Substitutions in a minibinder for SKP1-like protein 14

The target is SKP1-like protein 14 from Typha, or possibly one domain of it. The site is a largely helical surface that mixes hydrophobic and charged side chains, bordered by an acidic loop.

Target sequence: METSTCSKKIVQLRSSDGQLFEVDEEAAMSSEILKNMIEMGMPSPLPLYEVDATTLAMIVESWNRRLQEKRGEITEAELERWEEEELLKSKEPDGDAICVLLAANYLEDEHLIDRAGEAIAHHIKDMTVEEVRDYFEIENDFEREEEEKVFQQNAWAFH

Starting binder, 78 residues in three helices: MEKLRSIADAYMEVAAPLVEVVSSKPGGRDYADDIIDEIDDLLDELERSESEEEVRRILKRLRSIFVELIKFLLKFRR

Structure prediction before any mutation:
Amino acid sequence: METSTCSKKIVQLRSSDGQLFEVDEEAAMSSEILKNMIEMGMPSPLPLYEVDATTLAMIVESWNRRLQEKRGEITEAELERWEEEELLKSKEPDGDAICVLLAANYLEDEHLIDRAGEAIAHHIKDMTVEEVRDYFEIENDFEREEEEKVFQQNAWAFH
Amino acid sequence: MEKLRSIADAYMEVAAPLVEVVSSKPGGRDYADDIIDEIDDLLDELERSESEEEVRRILKRLRSIFVELIKFLLKFRR
Repeated sequence: METSTCSKKIVQLRSSDGQLFEVDEEAAMSSEILKNMIEMGMPSPLPLYEVDATTLAMIVESWNRRLQEKRGEITEAELERWEEEELLKSKEPDGDAICVLLAANYLEDEHLIDRAGEAIAHHIKDMTVEEVRDYFEIENDFEREEEEKVFQQNAWAFH
Repeated sequence: MEKLRSIADAYMEVAAPLVEVVSSKPGGRDYADDIIDEIDDLLDELERSESEEEVRRILKRLRSIFVELIKFLLKFRR
């Protein structure tokens, strides 16, 4: 499909694993890193050394939908529902919020950082320490007895 | 302004369990102590904030801290 868009400008992005993406320049402005590169006049393709093609595809789709919302083509509620269900997959225990957060942090995309952070916060707000460790897939270096002692010693600092 | 503070509140609701997991890891206790101090300073600033600009700055720092905690934990991923 090689139809030109009605957008005046397209930027090329290169993922960390070498795949090229053609993205509406206005959509890419969601990333402060890319905004700065574009404003400095850096030649295409703009390299993204810490975002692989799989993740970048998800991010680009999110930018396009945010542009649609800005233009009134979808509502804010529709955008947030898509972000929750399709981008972050917040209802799934192995969703994508962590992956999105790390990529959004690299890209300095404040919206995605906030949305991914809210999804992560929502996932873990009622979890025990062991459940949080499982959510992030962290090795357990302590025996359970030692973990409880650490929690008891630190509980007063937080409550 | 309420939306921004709601986001900040969400980060704070989960800081405790994240810091607890971090403190249980090698090198994590001293790091967790530093993070707790920084969060306390940011919460004090947030209570005194009178403008959206100040709240956005504080949120950006809290956001960075949240990401740093997650990145620290991911060093110990299975």

All structures and binding effects here come from computation, and none is an experimental finding. Each step changes the reference, meaning the best design so far, and is compared with it.

The first step puts isoleucine in place of Ala15, phenylalanine in place of Leu18, glutamine in place of Lys25 and arginine in place of Phe76. This variant is predicted to bind about as strongly as the reference. Phe18 keeps leucine's contacts with target Ile124 and Phe136 and adds Val132, while Ile15 makes no lasting contact. Positions 25 and 76 lose their hydrogen bonds to the backbone of target Glu139, so gains and losses may cancel.

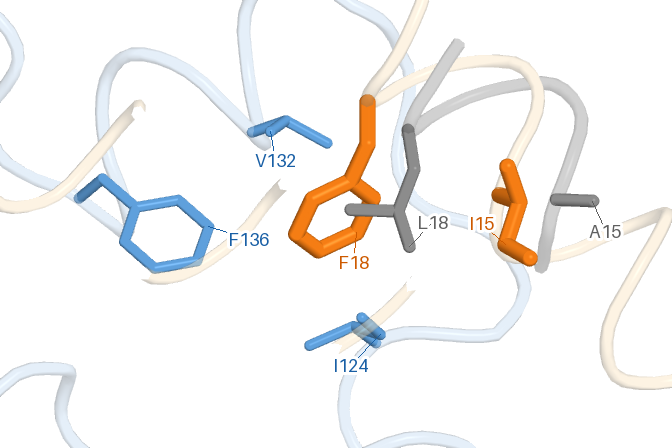
Phenylalanine in place of Leu18 and isoleucine in place of Ala15, with target Ile124, Val132 and Phe136; old side chains are gray, new ones orange and target residues blue. Throughout, dashed lines are the polar contacts of just the one model drawn; only those that persist from model to model count as bonds in the text.

Leucine in place of Ala16 is expected to leave the binder on par with the reference. Neither side chain at this first-helix position keeps contact with the target, so the extra bulk seems to go unused.

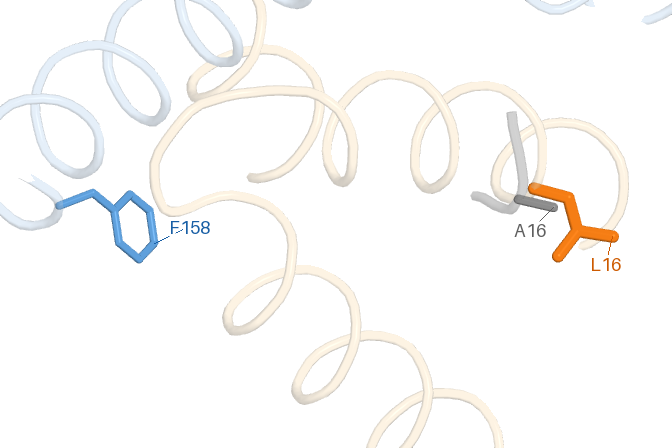
Leucine in place of Ala16, with target Phe158.

Next come glutamine in place of Lys3, lysine in place of Leu18, leucine in place of Arg77 and tyrosine in place of Arg78. Predicted binding verdict: greatly worsened, with no reliable binding geometry. Leu18 lay against target Ile124 and Phe136, an unfavorable setting for a charge, and the tail arginines engaged target Glu137 and Glu139. Either change could matter, but their effects are not separated.

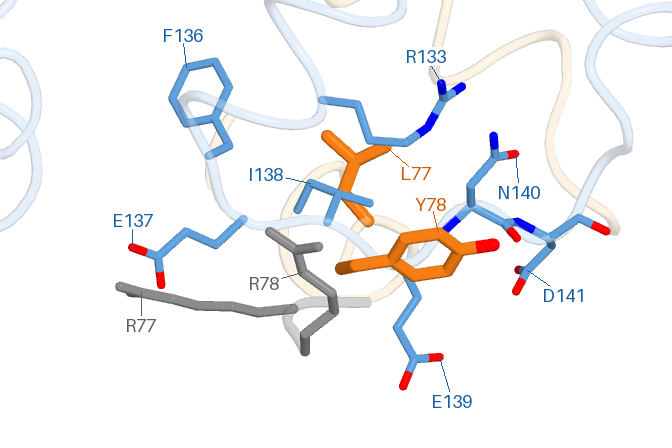
Tyrosine in place of Arg78 and leucine in place of Arg77, laid onto the earlier pose beside target Phe136 to Asp141.

If glutamine is engineered in place of Glu20, the target is expected to find an essentially unchanged partner. Both side chains rest on target Val129, suggesting that this contact does not need the charge.

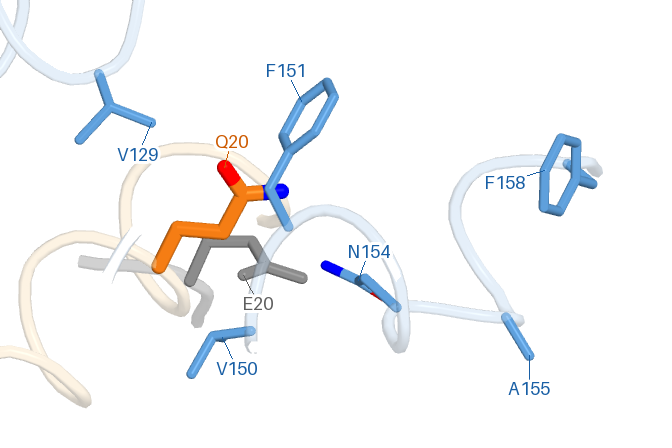
Glutamine in place of Glu20, with target Val129, Phe151 and Phe158 among the residues drawn.

A variant with lysine in place of Leu18, glycine in place of Lys25, valine in place of Ile70 and lysine in place of Arg78 is predicted to bind less strongly. Its placement is uncertain. Lysine again replaces a hydrophobic contact at 18, and valine shortens a side chain that reached target Leu101, Ile120 and Phe136, but no single substitution can be blamed.

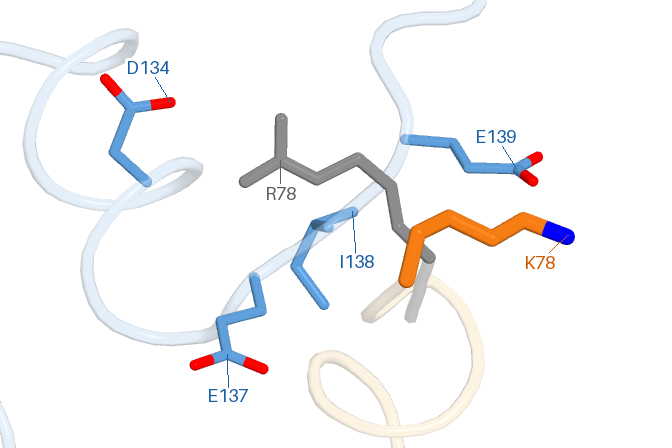
Lysine in place of Arg78, laid onto the earlier pose near target Glu137, Ile138 and Glu139.

On its own, glutamine in place of Lys25 is predicted to leave binding level with the reference. This loop residue gives up its hydrogen bond to the backbone of target Glu139 and only grazes the surrounding residues. The bond appears dispensable in this design.

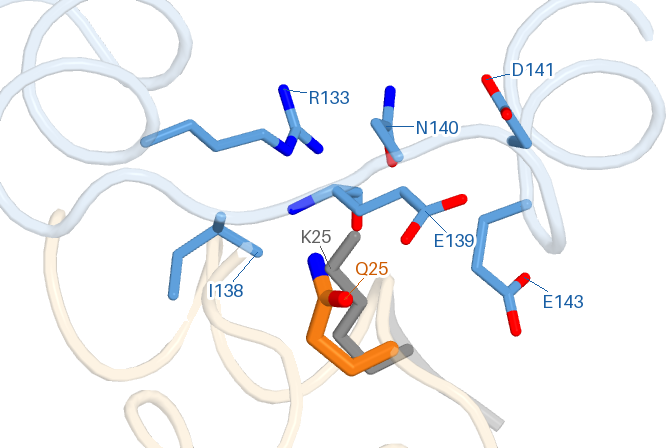
Glutamine in place of Lys25, with target Arg133, Ile138, Glu139 and their neighbors.

For arginine in place of Ile70, the computed verdict is much weaker binding, with no dependable placement on the target. Ile70 projects from the third helix onto target Leu101, Ile120 and Phe136. Burying a long, charged side chain there would cost it its water and offer little in return, the likely reason for the loss.

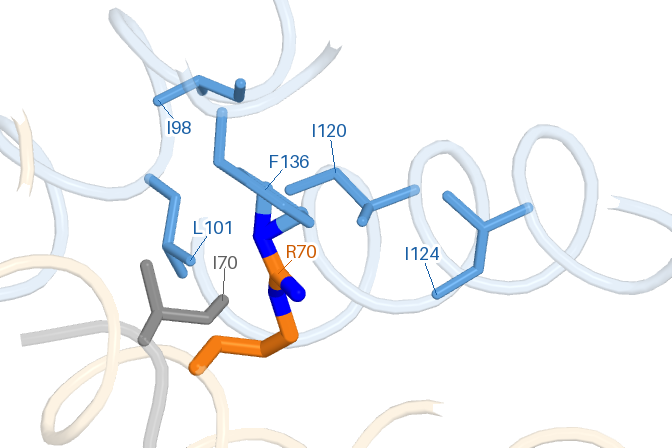
Arginine in place of Ile70, with target Ile98, Leu101, Ile120, Ile124 and Phe136.

With alanine in place of Arg77, the target should meet an equally tight partner, according to the prediction. The salt bridge to target Glu137 disappears, and alanine only brushes Phe136. An ion pair on a tail may be worth little because water competes for both charges.

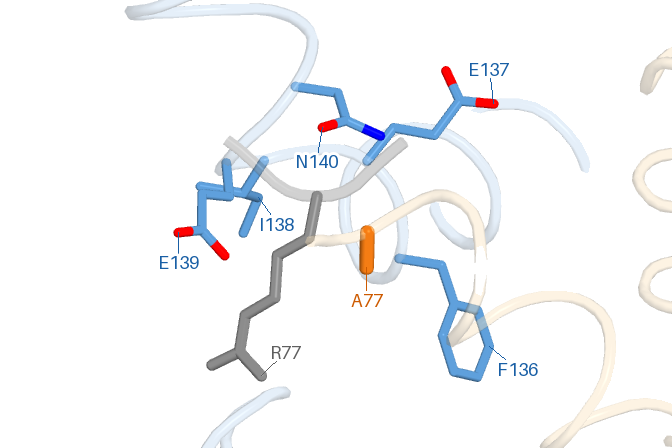
Alanine in place of Arg77, with target Phe136 to Asn140.

The variant with leucine in place of Lys25, lysine in place of Arg29, histidine in place of Arg63 and leucine in place of Phe76 is expected to bind less strongly. No trustworthy complex emerges. Arg63 formed a salt bridge with target Asp114, which the shorter, mostly neutral histidine is unlikely to preserve. That is only one candidate cause, since Lys25 and Phe76 also contacted target Glu139.

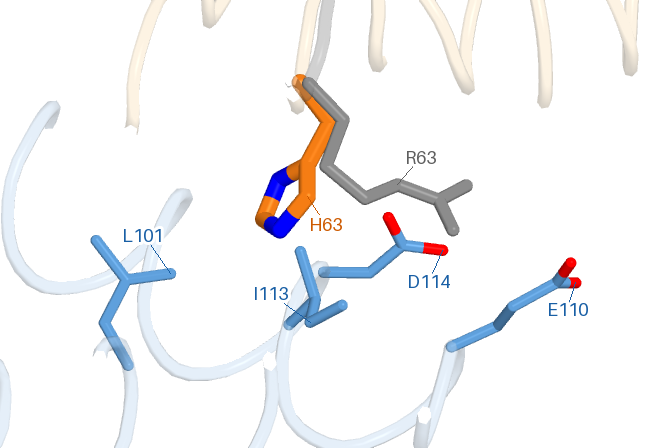
Histidine in place of Arg63, laid onto the earlier pose near target Leu101, Glu110, Ile113 and Asp114.

Together, tryptophan in place of Val14, leucine in place of Ser23, methionine in place of Val67 and valine in place of Ile70 are predicted to keep the binder on par with the reference. Trp14 retains target Ala121 and Ile124 but loses Lys125. Met67 keeps target Leu101 and trades Asn105 for Ile113, Val70 retains only Phe136, and Leu23 stays off the interface. The site seems to tolerate some reshuffling of hydrophobic bulk.

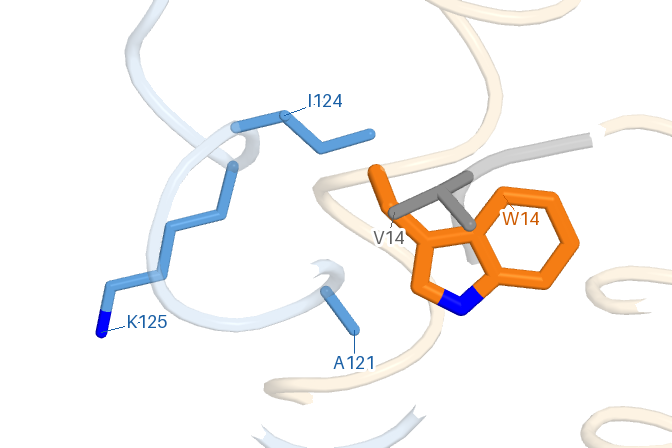
Tryptophan in place of Val14, with target Ala121, Ile124 and Lys125.

Another step combines valine in place of Ile36, methionine in place of Val67, arginine in place of Lys71 and tyrosine in place of Leu74. Modelled binding verdict: worsened, with the docking left uncertain. Leu74 sat against target Leu102, where tyrosine might be too large or polar. Met67 was tolerated in different company, and the cause remains unresolved.

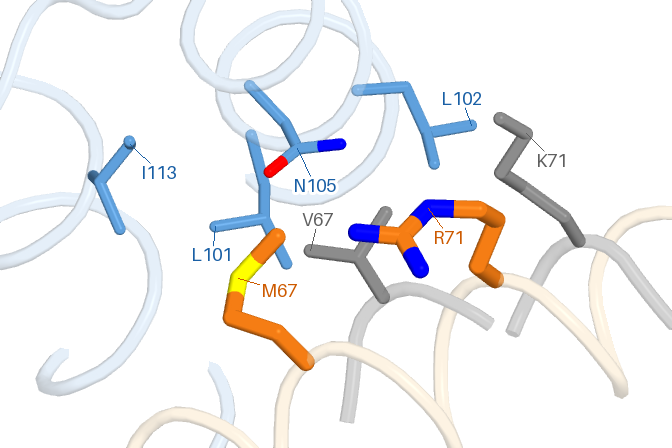
Methionine in place of Val67 and arginine in place of Lys71, with target Leu101, Leu102, Asn105 and Ile113.

If valine goes in place of Phe66, the target is predicted to find much the same partner. The ring lay over target Gly117 and Ile120, whereas valine makes no lasting contact. Binder Lys25 picks up target Ile138 and binder Val14 loses target Lys125, but these shifts do not clearly explain the tolerance.

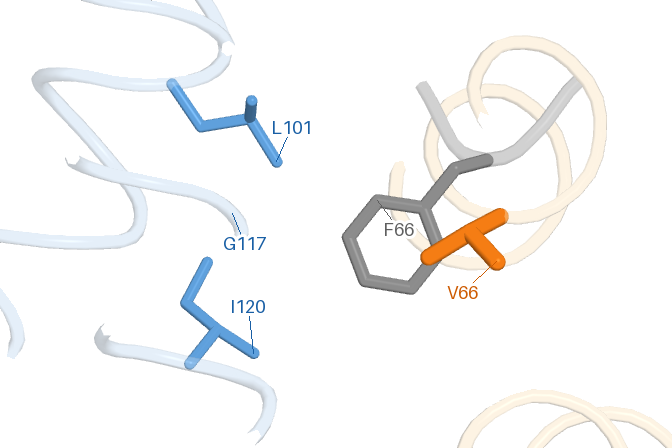
Valine in place of Phe66, with target Leu101, Gly117 and Ile120.

A variant with leucine in place of Pro17, phenylalanine in place of Ile36, isoleucine in place of Val67 and asparagine in place of Lys71 is predicted to bind far more strongly, and it becomes the reference. Proline hardly reached target Val132, while leucine packs against both Val129 and Val132 and restores a backbone hydrogen-bond donor to the first helix. Ile67 keeps target Leu101 and Asn105 with a larger side chain. Phe36 is off the interface, and Asn71 only skims target Leu102. Elsewhere, binder Ile7 gains target Glu118, binder Tyr11 hydrogen-bonds to the backbone of Gly117 and Glu118, and binder Leu18 loses Phe136. This step alone cannot apportion the credit.

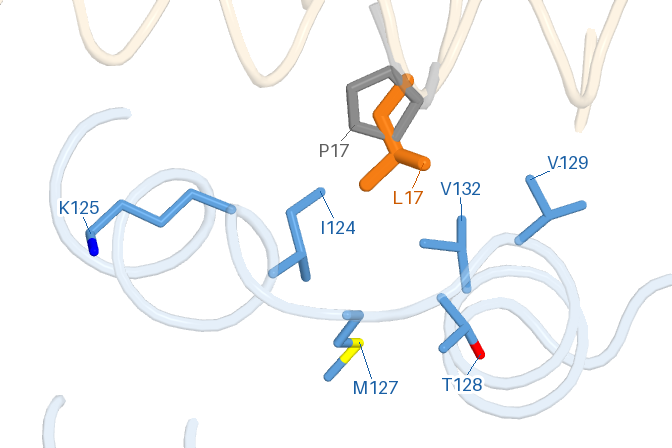
Leucine in place of Pro17, with target Val129, Val132 and nearby residues.

Restoring valine in place of Ile67 is expected to make the binder far inferior to the new reference. Valine contacts target Ile113 instead of Leu101 and Asn105. Binder Phe66 and Ile70 gain contacts, but Ile7 loses target Glu118 and Tyr11 loses Gly117. This isolates isoleucine as important in this design and suggests that one extra carbon affects how the whole binder sits.

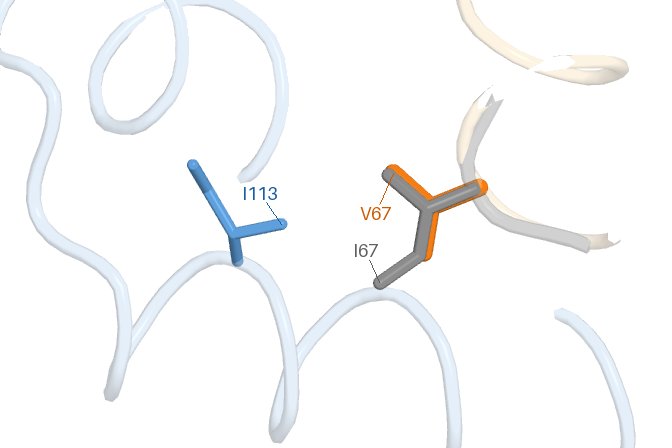
Valine in place of Ile67 near target Ile113, with the old binder laid onto the new pose.

For arginine in place of Leu43, the predicted verdict is weaker binding. Neither residue at this second-helix position holds a target contact. Binder Arg63 loses a salt bridge to target Glu110, while binder Leu18 and Leu74 gain hydrophobic contacts. The charge may disturb the binder's own packing, though the contacts do not establish this.

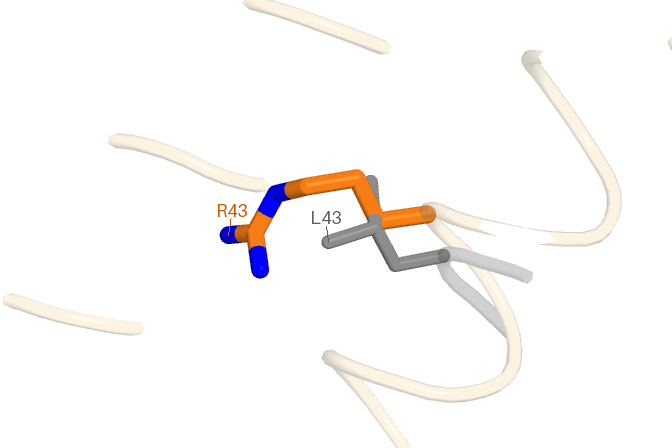
Arginine in place of Leu43, with no target residue close enough to draw.

Given lysine in place of Ile7, glutamate in place of Tyr11, aspartate in place of Val21 and tryptophan in place of Arg77, the target is expected to find a far looser partner. The complex is no longer well defined. Charges replace three first-helix side chains that covered target Glu118, Gly117, Ala121, Val129 and Val132, and Tyr11's hydrogen bonds go with its ring. Together these plausibly outweigh the tail substitution beside target Glu137.

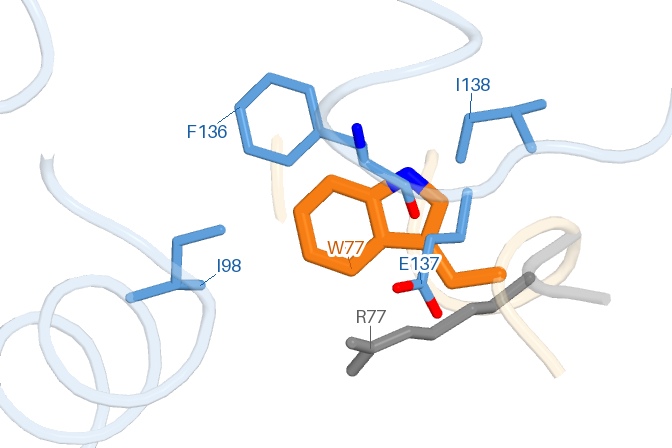
Tryptophan in place of Arg77, laid onto the earlier pose near target Ile98, Phe136, Glu137 and Ile138.

The variant with arginine in place of Lys25 is predicted to bind much less strongly. Arginine keeps the hydrogen bond to target Glu139 and touches Ile138, but lies near the like charge of target Arg133. Binder Tyr11 also loses its hydrogen bond to target Gly117 and its packing on Ala121. Since lysine is positive too, the bulkier group may be shifting the binder, with repulsion only part of the explanation.

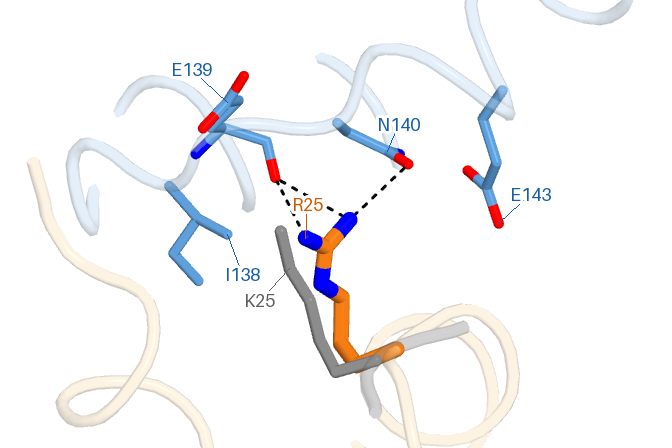
Arginine in place of Lys25, with target Ile138, Glu139, Asn140 and Glu143.

Isoleucine in place of Ala10 is predicted to make the binder superior to the reference, and it is carried forward. Alanine made no lasting contact, whereas isoleucine reaches target Ala121 and Lys125, and binder Arg63 gains packing on target Asp114. The larger side chain likely extends the first helix's hydrophobic face.

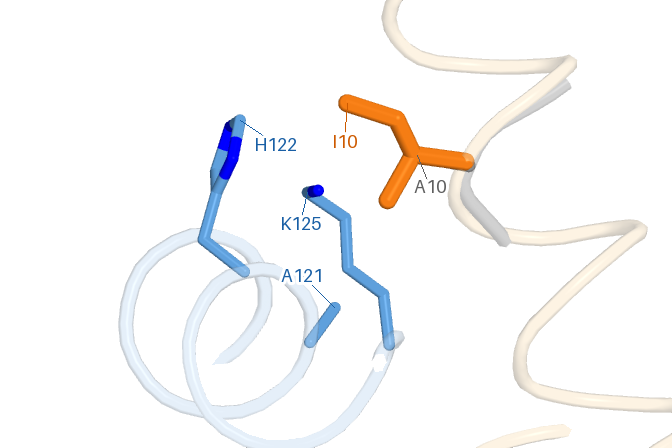
Isoleucine in place of Ala10, with target Ala121, His122 and Lys125.

With arginine in place of Pro26, the computed verdict is worsened binding. Neither loop residue keeps contact with the target, yet binder Ile10 loses target Lys125. Proline's rigidity may help hold the loop, but the contacts leave the cause open.

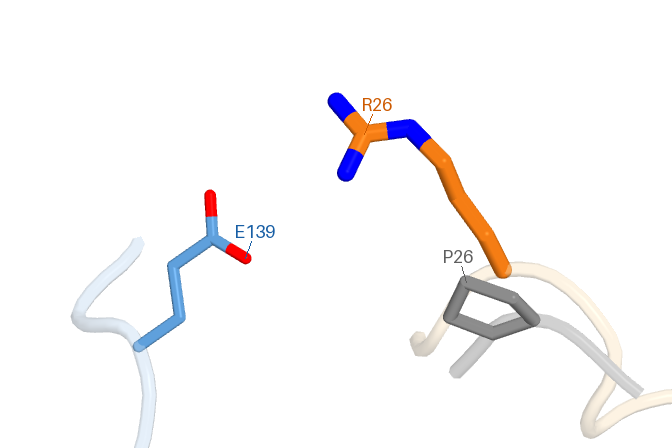
Arginine in place of Pro26, with target Glu139.

The best design overall carries Ile10, Leu17, Phe36, Ile67 and Asn71. It is predicted to bind far better than the start, with a confidently modelled interface.

Final sequence: MEKLRSIADIYMEVAALLVEVVSSKPGGRDYADDIFDEIDDLLDELERSESEEEVRRILKRLRSIFIELINFLLKFRR

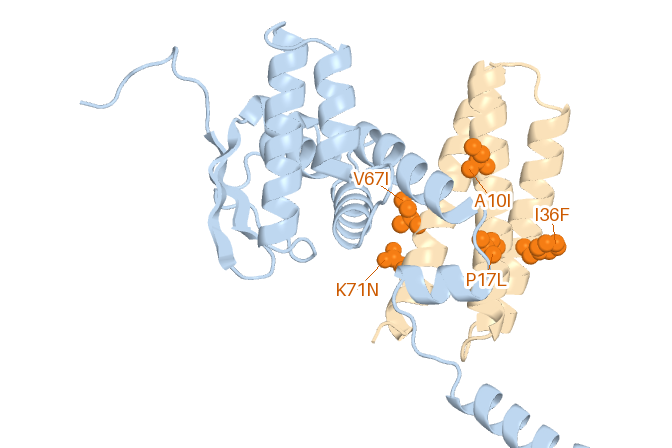
The final complex, with the target pale blue, the binder pale orange and side chains that differ from the start as orange spheres.

The predictions favor a hydrophobic face shared by the binder's first and third helices. On the first, Ile10, Val14, Leu17, Leu18 and Val21 cover target Ala121, Ile124, Lys125, Val129 and Val132, while Ile7 and Tyr11 meet the target around Gly117 and Glu118, the tyrosine adding hydrogen bonds. On the third, position 67 favors isoleucine over valine against target Leu101 and Asn105, and position 70 favors a nonpolar side chain against Phe136. At the rim, binder Arg63 pairs with target Asp114, and Lys25 and the tail meet the acidic loop, although the side chains of Lys25 and Arg77 were individually dispensable in the starting design. The predictions argue against charges on the hydrophobic face, most clearly at 70, and against arginine at 25, 26 or 43, even though the last two make no lasting contact with the target.